Sequence substitutions in a minibinder against a VOC domain-containing protein

The target is a VOC domain-containing protein from Bacillales.

Target sequence: MKILKILHRIYLASEQLDSMVSFYEQLLQEKCSLRFSYPQVGLELAQVGSFLLIAGKEEALQPFRAIQLTVLVESMEEAQRVLLKEGAQILVEPKQVPTGWNMRVKHPDGIIVEYVEHKR

Starting minibinder sequence: MIILTLEDMDRIMRENFGMGFEDFLRKYIRMYLDLDEDEDIDFDDPEEREVALSFLISMMLYVDELLQ

Predicted starting complex, target first:
């Protein structure tokens, strides 16, 4: 199973985003690579290294606060096979989406992870 | 740092997927939730909003890959 990227999801109040972007830039010695705001769902996202800062009002964040990681994989089929073999629980079976595939998994330690495959 | 506007994202998506941001977001949600192609999407619905975040993250990952 080849992991292409791991993003640690950090959920923030909207007013915290600028200061926390600066915090992670200093911590990692990396500039924020991408920042995007979509007011229609009340969210703003900023990526600093392996951290994905997700800012919004509490009601906008609540549906997905349980998901701690996003993991981009080369092959969803292989990821599912390995995860099941190693004792993870598939919470949502791989769903085909226009960008590729999306799967939700609970690791044996209880963390919830969203696995993503992009079309090549 | 690259700050993407909605216009920037819409242009990138039209160029790479042949579909604008708003249409692609709605298609993503409909496919994920197994909804009809003409079903209205309500961003006040928590489930649809959760899937919208999954879409936004996928787009951020995709754009990051393109810019390398």
């Amino acid at each position: 199973m080849k992991i292409l990227k791991i993003l640690h999801r950090i959920y923030l109040a909207s007013e915290q985003l600028d200061s926390m972007v600066s915090f992670y830039e200093q911590l990692l010695q990396e500039k924020c690579s991408l920042r995007f705001s979509y007011p229609q769902v009340g969210l703003e996202l900023a990526q600093v290294g392996s951290f994905l800062l997700i800012a919004g009002k509490e009601e906008a964040l609540q549906p997905f606060r349980a998901i701690q990681l996003t993991v981009l994989v080369e092959s969803m089929e292989e990821a599912q096979r390995v995860l099941l073999k190693e004792g993870a629980q598939i919470l949502v079976e791989p769903k085909q989406v226009p960008t590729g595939w999306n799967m939700r998994v609970k690791h044996p330690d209880g963390i919830i992870v969203e696995y993503v495959e992009h079309k090549r | 740092m690259i700050i993407l506007t909605l216009e920037d994202m819409d242009r990138i998506m039209r160029e790479n997927f042949g579909m604008g941001f708003e249409d692609f977001l709605r298609k993503y949600i409909r496919m994920y939730l197994d909804l009809d192609e003409d079903e209205d999407i309500d961003f006040d619905d928590p489930e649809e909003r959760e899937v919208a975040l999954s879409f936004l993250i996928s787009m951020m990952l995709y754009v990051d890959e393109l810019l390398q």

All structures and all effects of sequence changes described here are computed predictions, not measurements.

I2Q/M31F/P46W is predicted to render the binder far less potent at binding the target. In the binder's short strand, I2 forms backbone hydrogen bonds with target S33 and R35 and rests against target L34, whereas Q2 holds no stable contact. In helix 2, F31 keeps target V97 and P98 but loses Q96, and in helix 3, W46 settles against target P63. Disrupted strand pairing is a plausible cause, although no substitution is tested alone. The starting design remains the running best.

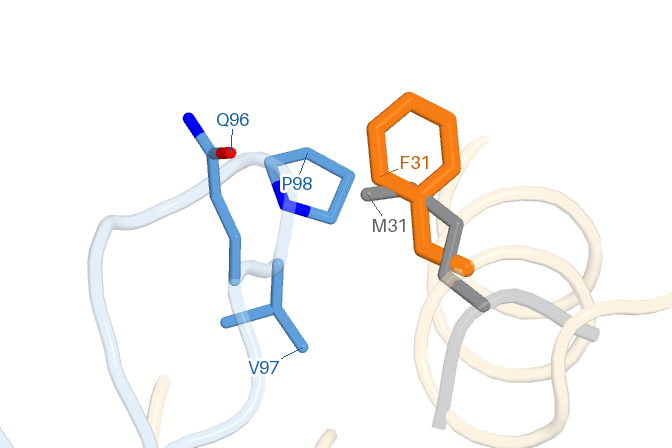
M31F beside target Q96, V97 and P98, with the old side chain in gray, the new one in orange and target residues in blue. In every panel, a dashed line is a polar contact in that particular model; the description keeps to bonds found in a majority of the models.

One would expect the M1R mutant, compared with the running best, to bind the target more weakly. The binder's N-terminal methionine lies against target C32 and R35, and arginine exchanges this packing for a backbone hydrogen bond to C32. That bond may not repay the lost packing, and a positive charge near target R35 may add to the cost.

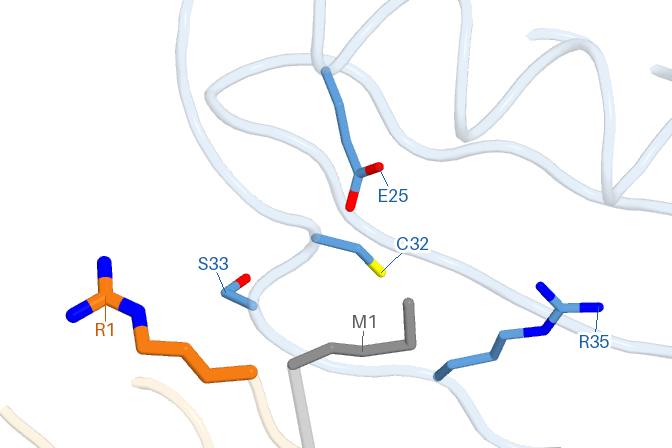
M1R with target C32, S33 and R35.

L6Y/F21W/L25V greatly weakens predicted binding. Y6 in helix 1 gains a hold on target Y38, which L6 only grazes. In helix 2, however, W21 keeps Y38 but loses target F36, and the shorter V25 no longer reaches Y38. The unchanged binder E22 also loses its hydrogen bond and packing with Y38. Together, the changes in size appear to spoil the fit around these two target rings, despite new contacts from helix 3.

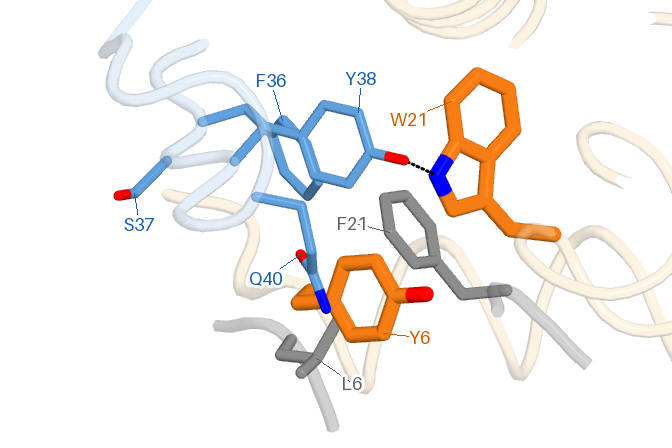
F21W and L6Y near target F36 and Y38.

In our computational screen, E22V is predicted to weaken binding sharply. E22 in helix 2 lies against target Y38 and hydrogen bonds to it. Valine has a short side chain with no polar group and makes no lasting target contact. The binder's strand also shifts, with L4 replacing I2 as the backbone partner of target S33. This single substitution suggests that the interaction with Y38 matters, although valine's low helix propensity could contribute.

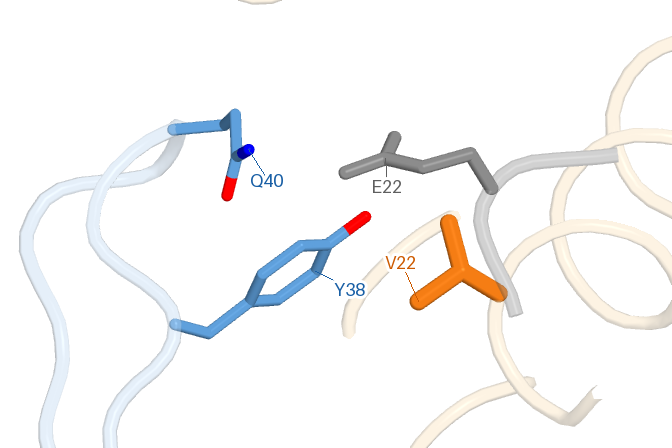
E22V with target Y38 and Q40.

Y62I is a predicted gain for binding. Y62 in helix 3 contacts target H118, while isoleucine touches both H118 and the target loop residue T99. One helical turn away, binder S58 gains a hydrogen bond and packing with H118. The smaller, branched side chain may let this part of the helix seat more closely. Y62I is carried forward in the new running best.

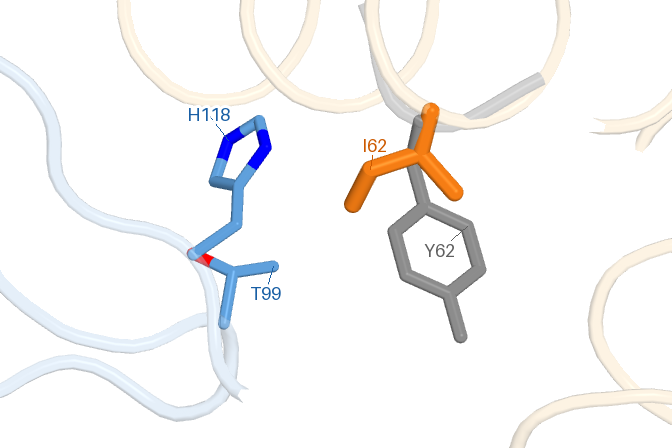
Y62I with target T99 and H118.

L4K is expected to render the binder less potent at binding the target. In the running best, the strand residue L4 sits against target L34 and F36 and pairs through its backbone with target R35. Lysine retains the backbone bond but loses both nonpolar contacts, and binder I2 loses its bond to target S33. A charged side chain seems poorly suited to this hydrophobic patch, and L4 is kept.

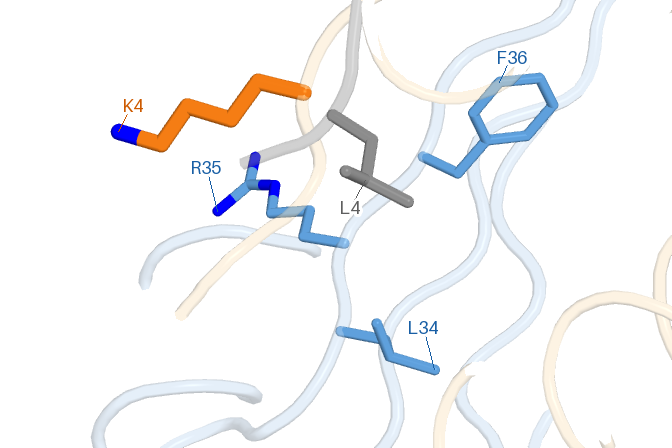
L4K alongside target L34, R35 and F36.

Compared with the running best, one would expect L4R/M31V/E50A to bind the target much more weakly. R4 only brushes target R35 and F36, without the packing or backbone bond of leucine. V31 retains target P98 but loses Q96 and V97. In helix 3, A50 gives up the salt bridge to target R104 and most of the contact with target P63 and F64. Separate parts of the interface suffer at once, so their shares are unresolved, although the change at position 4 echoes L4K.

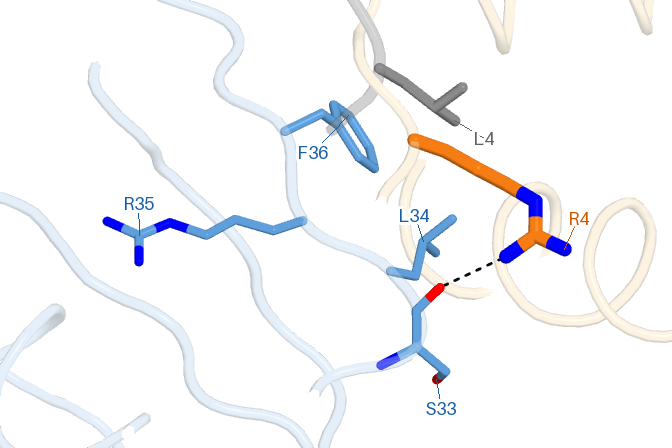
L4R alongside target S33, L34, R35 and F36.

R49M has essentially no effect on predicted binding. R49 in helix 3 only skims the target, whereas methionine nestles against the hydrophobic target residues V41, L43 and F64. Meanwhile, binder L53 loses target L43 and binder L56 loses target F36, so the gains and losses may cancel. The running best is unchanged.

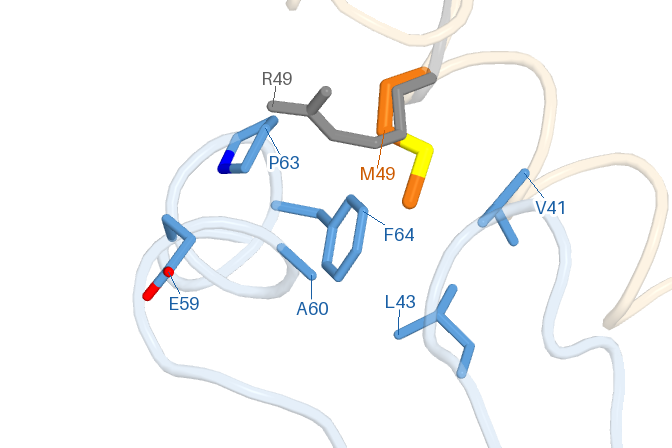
R49M among target V41, L43, P63 and F64.

The computation predicts that F21Y/Y28D/M31Q strongly weakens binding. All three positions lie in helix 2. Y21 keeps target Y38 but loses F36, as W21 does. D28 forms hydrogen bonds to target T99 but gives up the tyrosine's packing against target P98 and its hydrogen bond to target N102. Q31 adds a hydrogen bond to the backbone of target Q96, and the binder's N-terminal contacts rearrange. The new polar contacts apparently do not compensate for the lost aromatic packing, though no single substitution can be blamed.

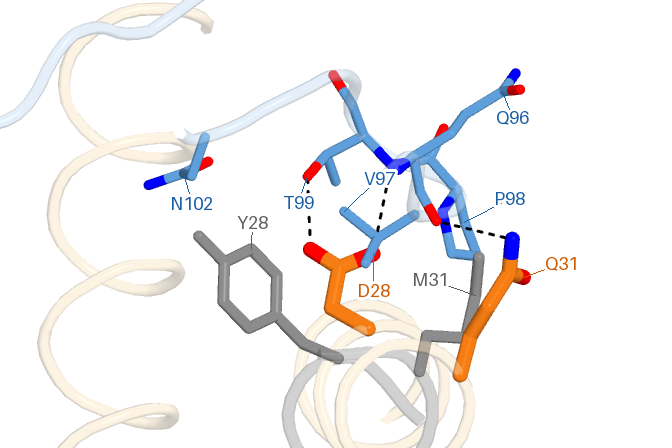
Y28D and M31Q with target Q96, V97, P98, T99 and N102.

D64E is predicted to be binding-neutral. Near the end of helix 3, D64 hydrogen bonds to target S33. The longer glutamate keeps that bond and adds a hydrogen bond to target Q47 and a salt bridge to target K5. Such polar contacts may gain little over contact with water while restricting a flexible side chain. The substitution is not carried forward.

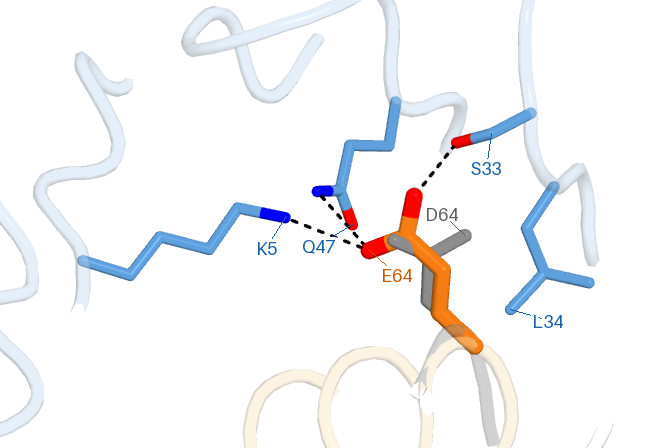
D64E with target K5, S33 and Q47.

M31Q/R49M/E50T renders the binder more potent at binding the target, according to the prediction. Q31 preserves the packing along target Q96, V97 and P98 and adds a hydrogen bond to the Q96 backbone. M49 replaces the arginine's glancing contacts with packing against target V41, L43, P63 and F64. T50 loses the salt bridge to target R104 but hydrogen bonds to the backbone of target P63 and stays against F64. Because R49M alone is neutral, the gain probably requires M31Q, E50T or both, perhaps in concert with the methionine. All three join Y62I in the running best.

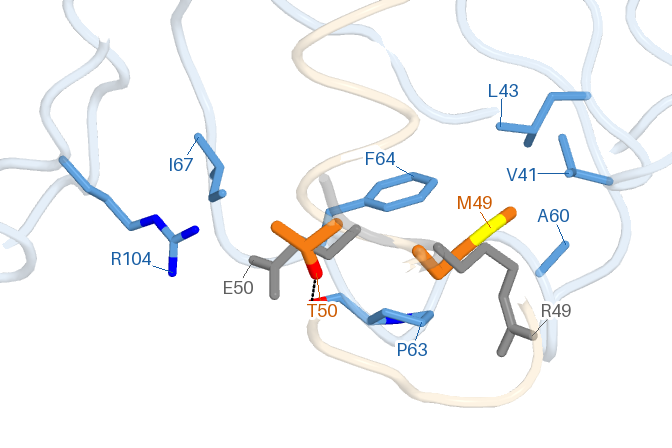
R49M and E50T with target V41, L43, P63, F64 and R104.

One would expect the L4F/Y28Q/L53F mutant to bind far more weakly than the running best. F4 makes the same contacts as leucine, but nearby binder I2 loses its hold on target S33 and L34. Q28 trades target V97 and N102 for T99, and binder Q31 loses its packing against target Q96. In helix 3, F53 adds target L43 and L45 to the existing contacts with I54 and F64. Both this mutant and the one containing Y28D lose the bond to N102 and fare badly, which points to the tyrosine without isolating it.

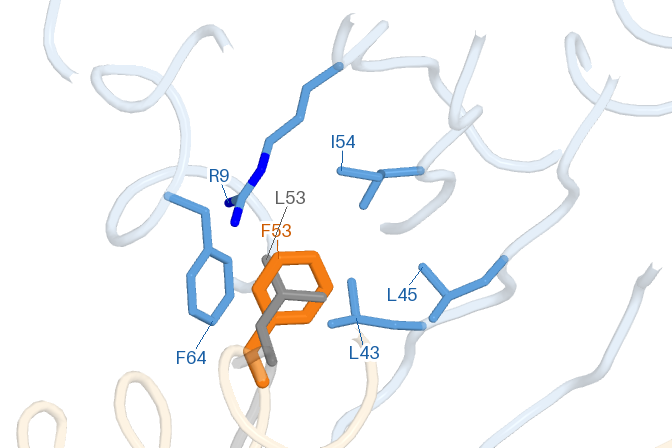
L53F among target L43, L45, I54 and F64.

L25M/L53V/D64E has no appreciable effect on modelled binding. M25 remains against target Y38, unlike the earlier V25. The smaller V53 keeps target F64 but loses I54, and E64 again adds target K5 and Q47 to its bond with S33. Positions 25 and 53 seem to tolerate these hydrophobic replacements, although opposing effects could be hidden in the combination. The running best stays as it is.

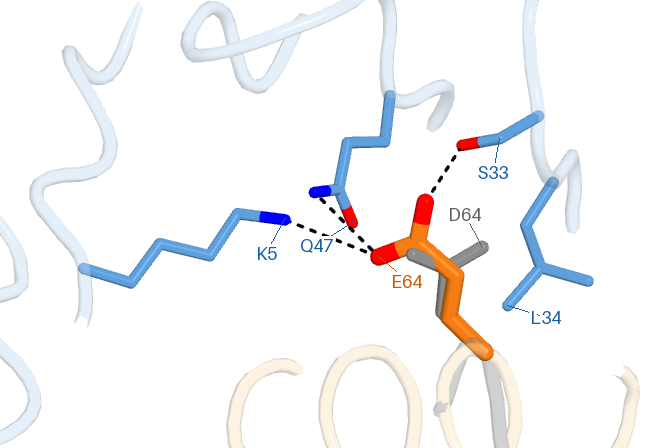
D64E near target K5, S33, L34 and Q47.

In our screen, F43V/E47G/I57V is predicted to weaken binding substantially. The binder loop residue V43 keeps target V41 and adds Q40, position 47 has no stable target contact before or after, and V57 retains target L52 and T70. Binder M49 loses target L43 and P63, but the contacts do not readily explain so large a drop. Glycine may destabilize the start of helix 3, or valine may fill the space at position 57 less completely.

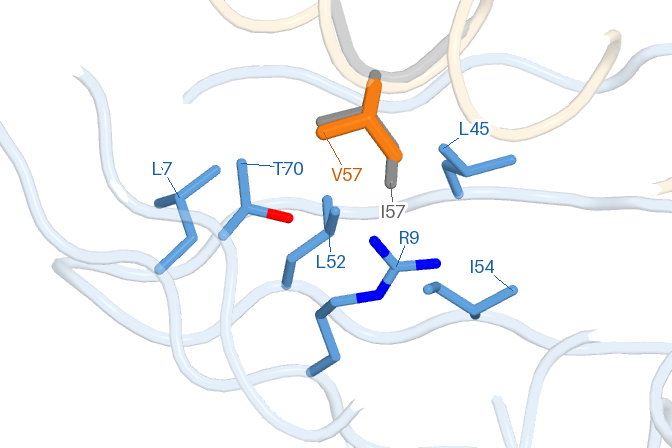
I57V with target L7, R9, L52 and T70.

I3T/Y32L/D64E is computed to be about neutral for binding. Position 3 in the binder's strand makes only slight contact with target R35 in either form. L32 in helix 2 keeps target V97 and N102 but loses K95, which instead forms a salt bridge with binder D34, a possible compensation. E64 keeps the hydrogen bond to target S33 and adds one to Q47. None of these substitutions is retained.

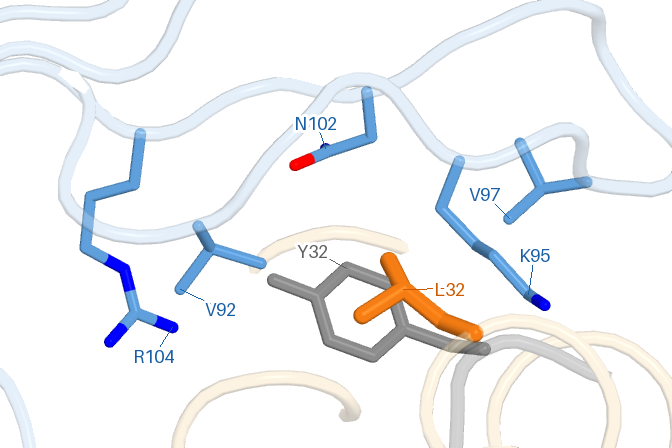
Y32L beside target K95, V97 and N102.

I2L/L4N/F43E is predicted to leave the binder less potent at binding the target. L2 touches target C32 and L34 but lacks the backbone bonds of I2, while binder I3 picks up a bond to target R35. N4 keeps its backbone pairing but loses target L34. E43 no longer contacts target V41, and binder M49 loses target L43 and F64. Polar residues at two hydrophobic sites, together with altered strand pairing, probably account for the loss.

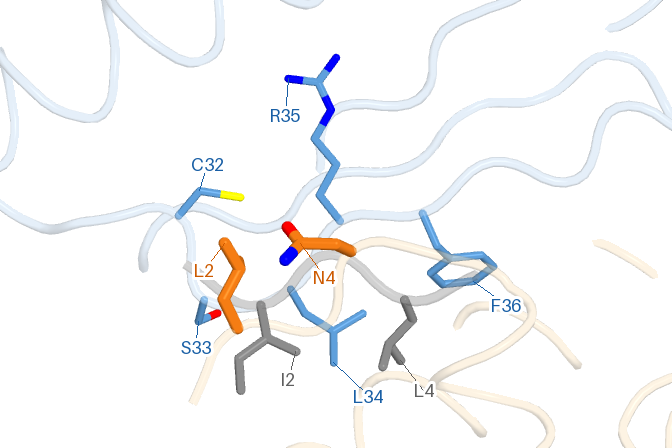
I2L and L4N along target C32, S33, L34, R35 and F36.

One would expect M60F, compared with the running best, to bind the target more weakly. M60 in helix 3 lies against target L34 and L45. Phenylalanine keeps both and also reaches target R35, F36, A46, Q47 and L52, but its helical neighbors give way: binder L56, L61 and V63 lose target L45, K5 and L34, respectively. The rigid ring may prop the helix away from a surface that flexible methionine fits, so more contacts at one position need not improve the whole interface.

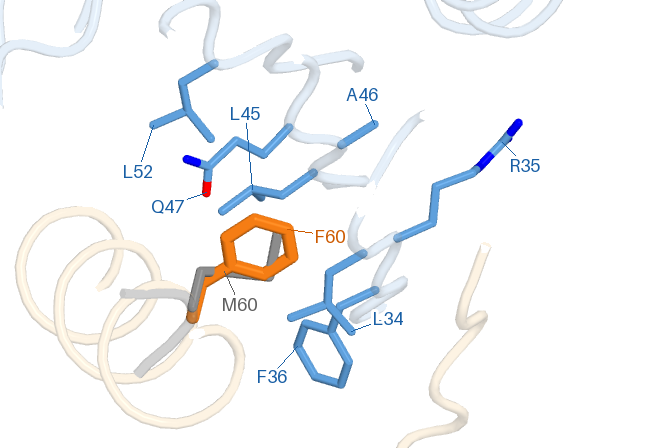
M60F among target L34, F36, L45, Q47 and L52.

The best design overall is M31Q/R49M/E50T/Y62I. Its interface is modelled with confidence, and it is predicted to bind more tightly than the starting design.

Final sequence: MIILTLEDMDRIMRENFGMGFEDFLRKYIRQYLDLDEDEDIDFDDPEEMTVALSFLISMMLIVDELLQ

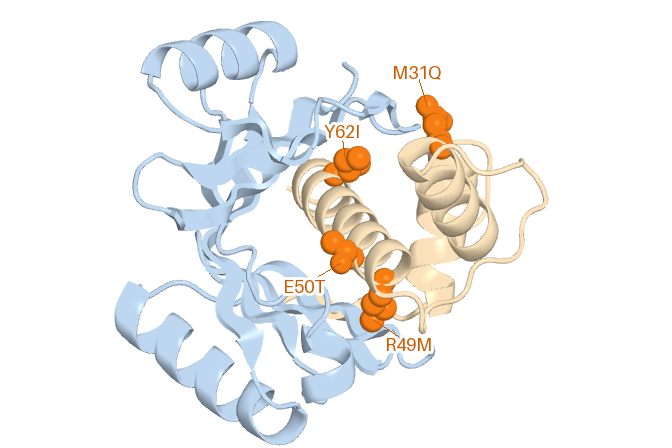
The final complex, with the target in pale blue, the binder in pale orange and the M31Q/R49M/E50T/Y62I side chains as orange spheres.

For this target, the predictions favor a binder strand that pairs with target S33 and R35 while the aliphatic I2 and L4 cover target L34. In helix 2, they favor F21 against target F36 and Y38, a hydrogen-bonding E22, and leucine or methionine at position 25 to reach Y38. Binder Y28 and Q31 combine packing along target V97 and P98 with hydrogen bonds to target N102 and Q96, respectively. Helix 3 supplies a hydrophobic face through M49, L53, I57, M60 and I62, with T50 bonding to the backbone of target P63. Only I62 is shown to help on its own, while Q31, M49 and T50 are supported as a set.

The predictions disfavor arginine at binder position 1, charged or polar residues at position 4, valine at position 22 and a bulky ring at position 60. Combined mutants also argue, less directly, against replacing F21 or Y28 or placing glycine in helix 3. Extra polar contacts at position 64 bring no predicted benefit. Overall, the favored side chains fit their own patch of the target while leaving the strand pairing and the packing around target Y38 intact.